The target was a class A beta-lactamase-related serine hydrolase from Gulosibacter.

Target sequence: MLDLSHARRLALRRGGRAHLLVTHRGDTVLDERLGVGAEAAFWPFSVSKIFIATLVWALRDDGVLDVDAPVANYWPEFAAAGKKAITVRDVLRHRSGLPRIGTEVDEVLVMTDWQRATSRIAAATPIHAPDQEPAYEWLAWGFILGEVARRATGAELDELLRERILEPIGASGTYLGLPDTERWRAVPFVGRDVSSIVTATVLNRASVRRAIIPAGGVSTRASDLTSLLEALRLGGDALDLDRATVTEMTAPSNAGRFDRYAGSRVWWGQGVQLGQPGKRALRASAFGRKSSARAFGHNGSNVSIAWTDPDRELTFVYLSGLIEPFPVNRLRLMAIEDAVLTAVDAA

Starting minibinder sequence: MSKKEEFKEEMEEYIEIAEDILEDLKEDFESGEGPEAKLEYEFLRITLYLMYFLRFKAEGNHEEAKIYKEEFIKYLDEFIPKIEKLERSE

Predicted complex (target, then binder):
């Protein structure tokens, strides 16, 4: 049997309200609930992008949209300021040249207001020509892909996500925008330094938890996120996805080139983050130092992280309400991931 | 076995991870591709010196602990003005 006691001890030492859920070969091998129950809903930052990327690729499979078409084919206003040629795939790859919706303060002010966010994006001038370089699109990614999905279907984004992705996998505890009737599930953020406390205060507002923020605001429970990642690891059948689509979604679009808006070298897929290439990694990655090149998932601001590794048949979900500053956050998450990878490799 | 021995082993893991991340960050900003990585590198290096100080102090190696304490203080004094410029209340 797997000995995950070291990973368990590291999660307990970090503390905070958290849920660590690990499956190996489809079986739950670690389920640690730290100050939370099974129904706890976490606001997972960019782990949300896994849900939204899956939806976009599913709509492509359904014939509803073409990822190689310009965004402006669906959202004509987006063509302003020289954006006519930017494709949906450019956005999926973080290659649209739109890493921000103004300043960080501007993003916080507009992220709960769909109309203001999309209007600013439509008016924005890209920092480079499309497909020039990766430039991580923190929140704009979700607003662009979401507006494309809305315009292509005529449906609301949260309804699309629920019907196409969440219901088929039984993910009944996951919401794009957490309804007030479900706020009892919400895990509050806690910070222990000034910066983390400010962030926690902003993100604990009911208006933020309720808002449709596709790149950060897919409130989820650990079992639902595990179900999504397992469905993808197994080739997408449970989501009525072509296996080739999952392969395309997880194909490298950035070979470890530095992404200045992510602040590091990142192995981007086409809507998800990837593990490092299949050689000994001397550089830390978001998914542990020994991560597989075929692993995929997403980091959530070093607060939460989720990924699956098809080579190891391993799915790792860590959802947390504890905000810690760099580098403590990265060191603690990496250590938990490394402990799981080491235990699996020793078995 | 003991709680103190487990803590020492876990501290060694954090140190190893920090050293790997420092090398990545250093390569990033020295290549010219990622100047933003320099501030993270400097901060992680300060943290690493603190971790070495705490480890050597716990081991009773006061000579090495003093060296890392002095490096920690030196780099912290250089860093504080930079963090005041970059860190915004949000």
């Amino acid at each position: 049997m797997l000995d995950l006691s070291h990973a368990r001890r590291l999660a307990l030492r970090r503390g905070g309200r958290a849920h660590l859920l690990v499956t190996h070969r489809g079986d739950t091998v670690l389920d640690e609930r730290l100050g939370v129950g099974a129904e706890a809903a976490f606001w997972p930052f960019s782990v949300s992008k896994i849900f939204i990327a899956t939806l976009v690729w599913a709509l492509r499979d359904d014939g509803v949209l073409d990822v190689d078409a310009p965004v402006a084919n669906y959202w004509p206003e987006f063509a302003a300021a020289g954006k006519k040629a930017i494709t949906v795939r450019d956005v999926l790859r973080h290659r649209s040249g739109l890493p921000r919706i103004g300043t960080e303060v501007d993003e916080v002010l507009v992220m709960t207001d769909w109309q203001r966010a999309t209007s600013r994006i439509a008016a924005a001038t890209p920092i480079h020509a499309p497909d020039q370089e990766p430039a991580y699109e923190w929140l704009a990614w979700g607003f662009i892909l979401g507006e494309v999905a809305r315009r292509a279907t005529g449906a609301e984004l949260d309804e699309l996500l629920r019907e196409r992705i969440l219901e088929p996998i039984g993910a009944s505890g996951t919401y794009l925008g957490l309804p007030d009737t479900e706020r009892w599930r919400a895990v509050p953020f806690v910070g222990r330094d000034v910066s983390s406390i400010v962030t926690a205060t902003v993100l604990n507002r009911a208006s933020v938890r309720r808002a449709i923020i596709p790149a950060g605001g897919v409130s989820t429970r650990a079992s639902d996120l595990t179900s999504l990642l397992e469905a993808l690891r197994l080739g997408g059948d449970a989501l009525d996805l072509d296996r080739a689509t999952v392969t395309e979604m997880t194909a490298p679009s950035n070979a470890g080139r530095f992404d200045r808006y992510a602040g590091s070298r990142v192995w981007w897929g086409q809507g998800v983050q990837l593990g490092q290439p299949g050689k000994r990694a001397l550089r830390a990655s978001a998914f542990g130092r020994k991560s597989s090149a075929r692993a995929f998932g997403h980091n959530g601001s070093n607060v939460s992280i989720a990924w699956t590794d098809p080579d190891r048949e391993l799915t790792f979900v860590y959802l947390s309400g504890l905000i810690e500053p760099f580098p403590v956050n990265r060191l603690r998450l990496m250590a938990i991931e490394d402990a799981v990878l080491t235990a699996v490799d020793a078995a | 076995m003991s709680k103190k021995e487990e803590f020492k082993e876990e501290m060694e893991e954090y140190i190893e991870i920090a050293e790997d991340i420092l090398e990545d960050l250093k390569e990033d900003f020295e290549s010219g591709e990622g100047p933003e990585a320099k501030l993270e590198y400097e901060f992680l290096r300060i943290t690493l010196y603190l971790m070495y100080f705490l480890r050597f102090k716990a081991e009773g190696n006061h000579e090495e602990a003093k060296i890392y304490k002095e490096e920690f203080i030196k780099y912290l004094d250089e860093f504080i003005p930079k963090i005041e410029k970059l860190e915004r209340s949000e």

All structures, and all verdicts on binding, were computed rather than measured.

## Mutant 1

The starting binder was the first parent and received E16S+E40M+E59A. Its E16 had formed a salt bridge with target R289, E40 had rested on target F326, and E59 had made no lasting contact.

Introducing these substitutions greatly raised predicted affinity, and the mutant became the parent. S16 hydrogen-bonded to target R289, while M40 lay against target R283 and F326. Methionine probably suited the aromatic ring better than a carboxylate did, though its effect was not isolated. Elsewhere, binder E6 gained a salt bridge to target R9, and binder D24 lost one to R283.

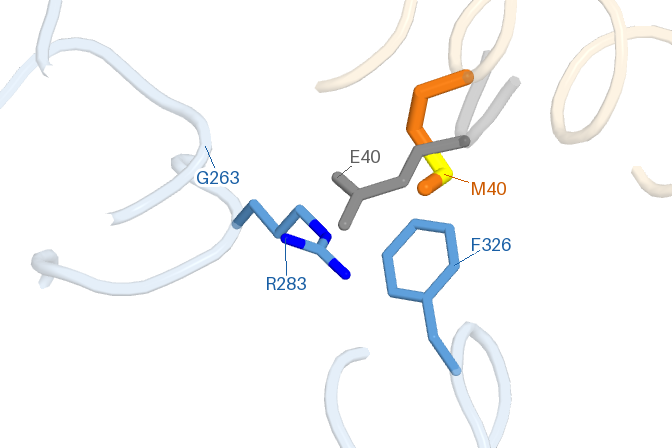
E40M, with the old side chain in gray, the new one in orange, and target G263, R283 and F326 in blue. In every panel, a dashed line is a polar contact in that particular model; the discussion ignores those that don't recur across predictions.

## Mutant 2

In Y14M+I17L+D24Q+F43L, binder Y14 had touched target L331, R332 and A335, and I17 had touched R289, L331, M334 and A335. Binder D24 had engaged target R280, A281 and L282, and F43 had covered F326 and P327.

When these entered the parent, predicted binding was greatly weakened, and no reliable pose emerged. Reshaped hydrophobic packing or the loss of D24's salt bridge to R280 may have contributed.

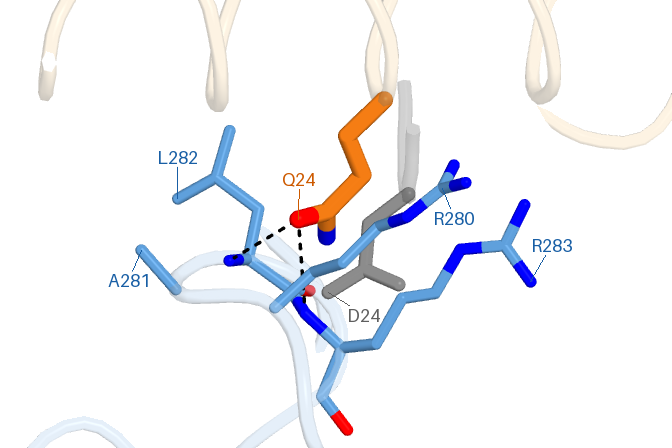
D24Q with target R280, A281, L282 and R283.

## Mutant 3

E13D+D24Q+D28N changed three binder acids. E13 had hydrogen-bonded to target H6, D24 had paired with target R280, and D28 had paired with target R265 beside F258.

The predicted change in binding was a decrease, so the parent stayed. D13 still reached H6, Q24 bonded to the backbone of target L282, and N28 hydrogen-bonded to R265. Neutral amides were probably poorer partners than acids for these arginines.

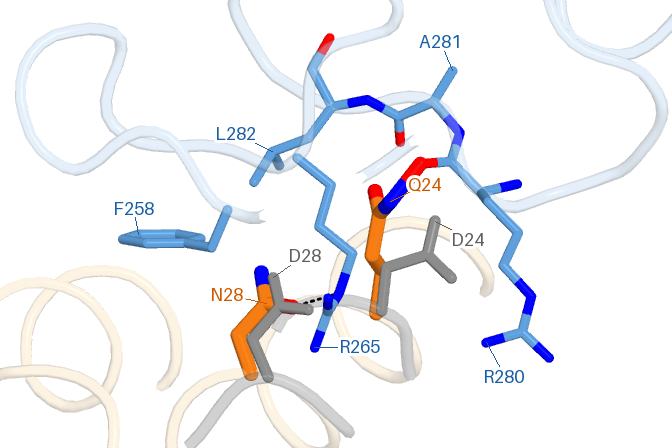
D24Q+D28N with target F258, R265, R280, A281 and L282.

## Mutant 4

E6D+E10R+S16D+I17S lay along the binder's first helix. E6 and E10 had formed salt bridges with target R9 and R13, S16 had bonded to target R289, and I17 had nestled against target L331, M334 and A335.

Introducing the set sharply lowered predicted affinity and left the pose uncertain. Plausible causes included placing a positive charge beside R13 and stripping hydrophobic bulk from binder position 17.

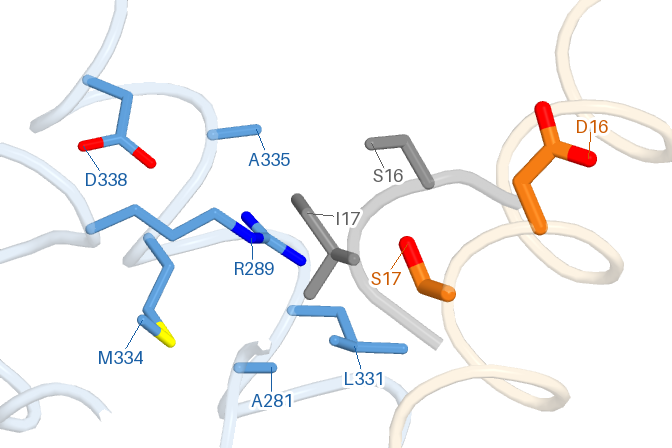
S16D+I17S with target R289, L331, M334, A335 and D338.

## Mutant 5

E12N+E13D+F43L+P81D spanned all three binder helices. E13 had bonded to target H6 and F43 had covered target F326 and P327, while E12 and P81 had no stable partners.

With these in the parent, predicted binding improved, and all four were carried forward. D13 kept the hydrogen bond, L43 only grazed P327, and binder L44 reached target L331. Binder D24 lost its bonds to target R280 and A281. These contacts did not readily explain the gain.

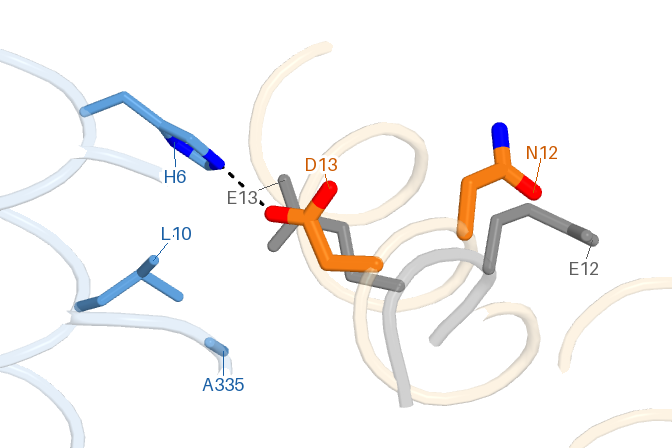
E12N+E13D with target H6, L10 and A335.

## Mutant 6

Next came E10Y+I17Y+D24L+D28Y. Binder E10 and D28 had paired with target R13 and R265, I17 had occupied the patch around target L331, and D24 had bonded to the backbone of target R283 and A284.

The computed effect was a large drop in binding, with no dependable pose. Removing the acids probably sacrificed polar bonds, and tyrosine may have fitted poorly in place of I17.

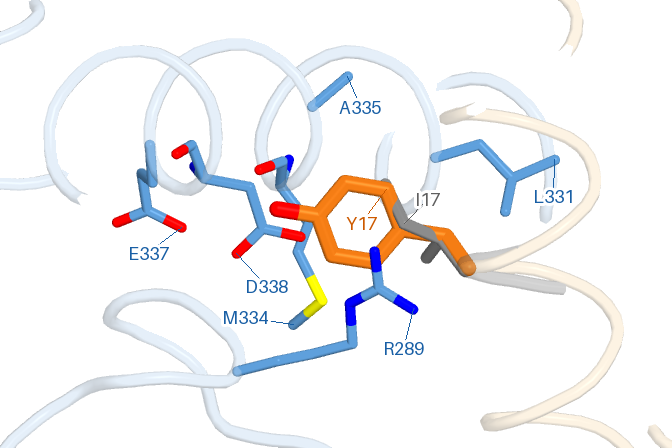
I17Y, laid onto the parent's pose, with target R289, L331, M334 and A335.

## Mutant 7

In E6V+Y14M+L25Y+A37V, binder E6 had formed salt bridges with target R9 and R13, and Y14 had touched target L331, R332 and A335. A37 had met target F258, while L25 had lacked a steady partner.

Introducing these substitutions raised predicted affinity, making this mutant the parent. Y25 lay against target F258 and R265 and hydrogen-bonded to the R265 backbone. V6 touched R9 and R13, M14 kept L331 and R332, and V37 kept F258. Binder E10 gained a salt bridge to target R332, while binder E33 lost one to R265. Tyrosine's ring and hydroxyl offered a plausible explanation, but its share of the gain could not be separated.

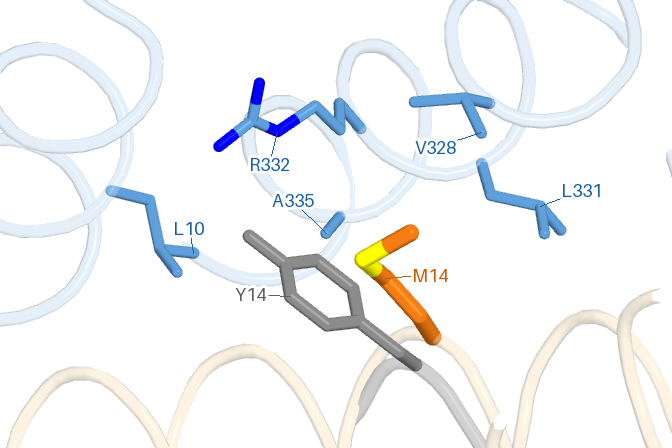
Y14M with target L10, V328, L331, R332 and A335.

## Mutant 8

D13N+D20E+D28L+V37I followed. Binder D13 had bonded to target H6, D20 had paired with target R283 and R289, D28 had paired with target R265, and V37 had touched target F258.

When the parent took these on, modelled binding was much weaker and the binder could not be placed reliably. Lost negative charge may have mattered, as may the longer reach of E20 between the arginines.

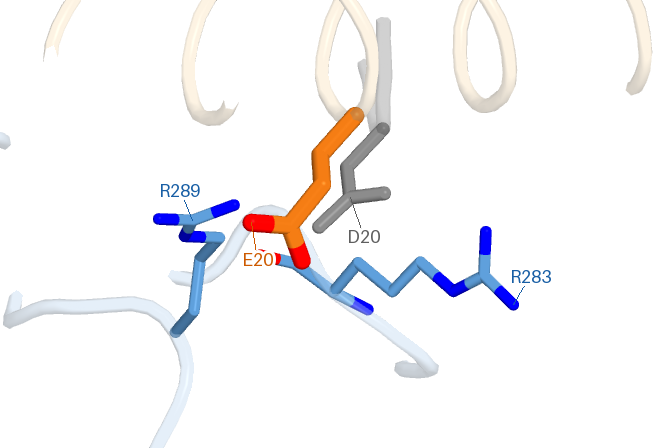
D20E, laid onto the parent's pose, with target R283 and R289.

## Mutant 9

In E9H+A18M+Y25T+L43Y, binder E9 had formed a salt bridge with target R9. Binder A18, Y25 and L43 had rested on target L331, the F258/R265 patch and F326, respectively.

The predicted result was a steep decrease in binding, without a trustworthy pose. Threonine was probably too short to replace the tyrosine, and methionine may have crowded L331.

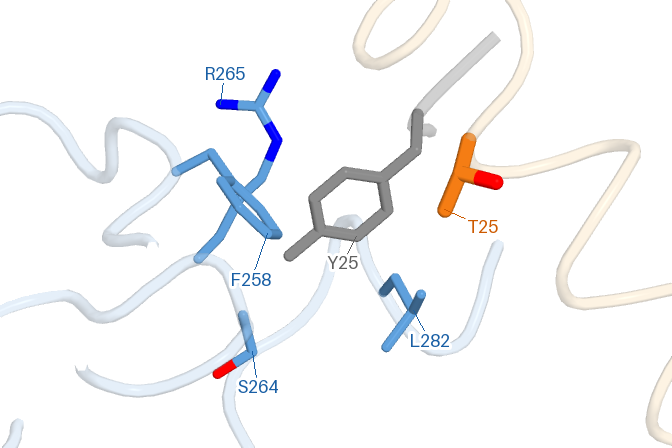
Y25T with target F258, S264, R265 and L282.

## Mutant 10

E9Q+E10Q+I21V+E36D altered side-chain shapes only modestly. Binder E9 had paired with target R9, E10 with target R13 and R332, and E36 with target R260. I21 had touched target A284.

Introducing them greatly lowered expected affinity, and no clear pose remained. Glutamine cannot form salt bridges, which offered one likely reason, though the shorter V21 and D36 might also have fallen short of their partners.

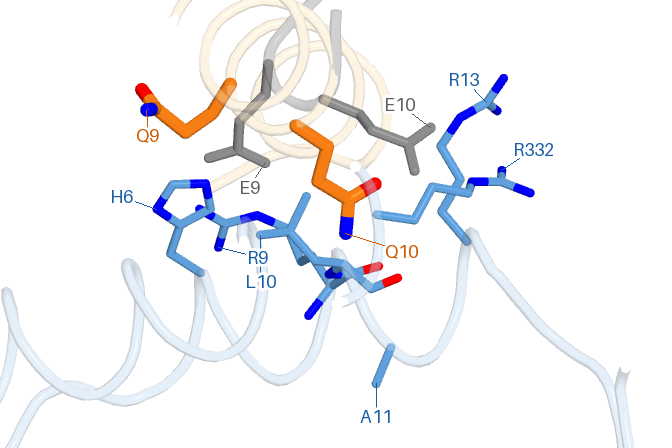
E9Q+E10Q, laid onto the parent's pose, with target H6, R9, L10, R13 and R332.

## Mutant 11

In D13E+I17L+A18V+M40V, binder D13 had bonded to target H6, I17 and A18 had shared the patch around target L331, and M40 had leaned on target F326.

With these in the parent, predicted binding was greatly weakened, and the pose changed. E13 now paired with target R289, L17 touched target L282, P327 and L331, and V18 and V40 had no lasting contacts. Altered branching at binder positions 17 and 18 may have spoiled a close fit.

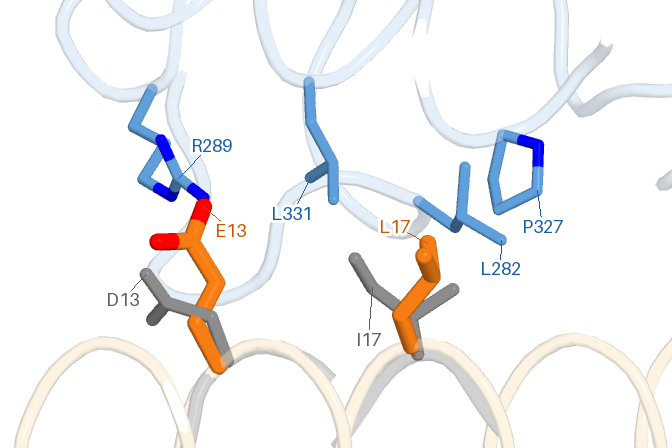
D13E+I17L, with the parent laid onto the mutant's pose, beside target L282, R289, P327 and L331.

## Mutant 12

F7A+I21F+Y25H+Y75Q came next. Binder F7 had touched target R13, I21 had touched target A284, and Y25 had engaged target F258 and R265. Y75 had no steady contact.

The computed change was a large decrease in binding, again in a different pose. F21 met target F326, H25 kept only F258, and A7 and Q75 made no stable contact. Phenylalanine may have been too bulky for the space beside A284.

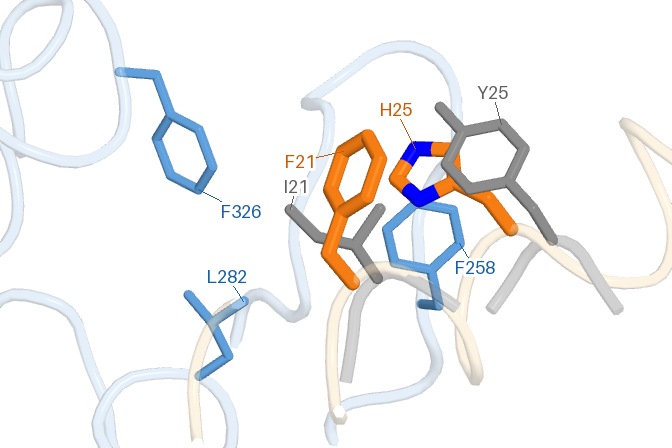
I21F+Y25H, with the parent laid onto the mutant's pose, beside target F258, L282 and F326.

## Mutant 13

In M1V+M14L+I17Y+Y25D, binder M1 had touched target R9, M14 and I17 had covered the target helix around L331, and Y25 had lain against target F258 and R265.

Introducing the four cut predicted affinity sharply and left no convincing pose. Tyrosine again may have been a poor fit at binder position 17, and aspartate lacked the ring that had met F258.

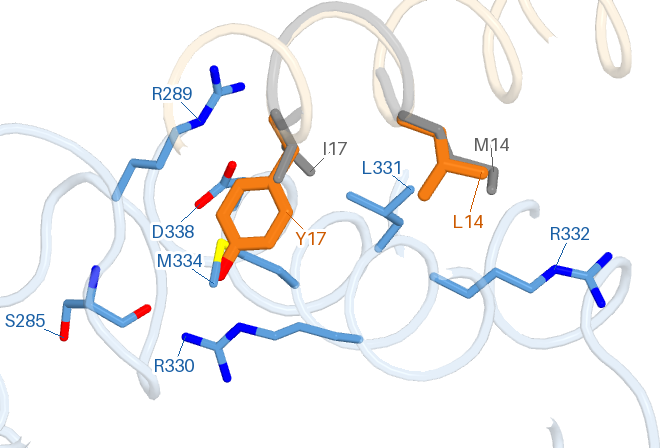
M14L+I17Y, laid onto the parent's pose, with target R289, L331, R332 and M334.

## Mutant 14

In D13L+S16R+I17M+V37Q, binder D13 and S16 had hydrogen-bonded to target H6 and R289. I17 had sat among target R289, L331, M334 and A335, and V37 against target F258.

When these entered the parent, predicted binding was far weaker and the pose was unresolved. R16 may have repelled R289, and flexible methionine may not have reproduced isoleucine's fit.

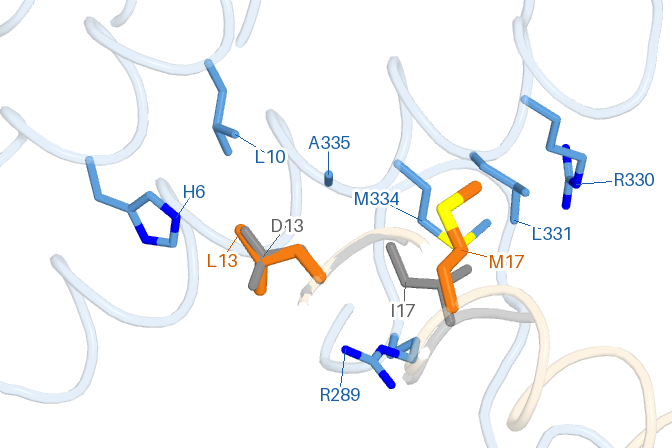
D13L+I17M, laid onto the parent's pose, with target H6, R289, L331, M334 and A335.

## The resulting design

Mutant 7 was the best overall, with predicted binding far stronger than the start's. It combined E16S+E40M+E59A, E12N+E13D+F43L+P81D and E6V+Y14M+L25Y+A37V.

Final sequence: MSKKEVFKEEMNDMISIAEDILEDYKEDFESGEGPEVKLMYELLRITLYLMYFLRFKAAGNHEEAKIYKEEFIKYLDEFIDKIEKLERSE

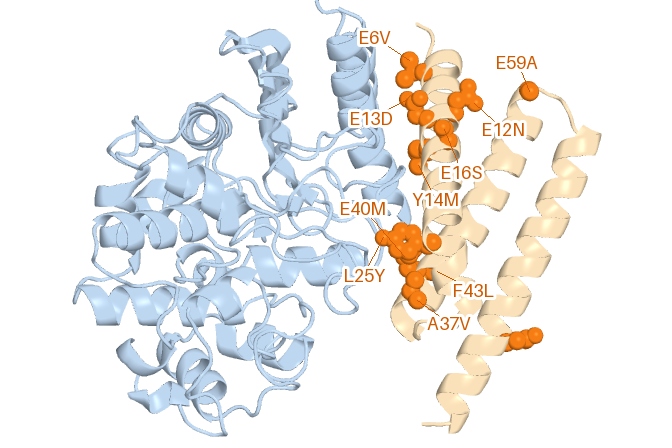
The final complex, with the target in pale blue, the binder in pale orange and side chains that differ from the start as orange spheres.

The predictions favored a hydrophobic center bordered by acids facing the target's arginines, although no substitution was tested alone. Binder M14, I17 and a small A18 fitted the target helix around L331, and I21 met target A284. Nonpolar M40, L43 and L44 on the binder's second helix covered target F326 and P327, while aromatic Y25 and compact V37 met target F258. Y14M and F43L each appeared in both a losing and a winning mutant, so a poor combination did not condemn all its members.

Around that center, the favored acids were binder E9 for target R9, E10 for R13 and R332, D20 for R283 and R289, D28 for R265, and E36 for R260. Short polar side chains at binder positions 13, 16 and 24 supplied hydrogen bonds. Not every salt bridge was needed, since those of binder E6 and E16 disappeared in improved mutants. The predictions disfavored every combination that replaced binder I17, I21 or Y25, or that removed the negative charge at binder positions 9, 10, 13, 24 or 28.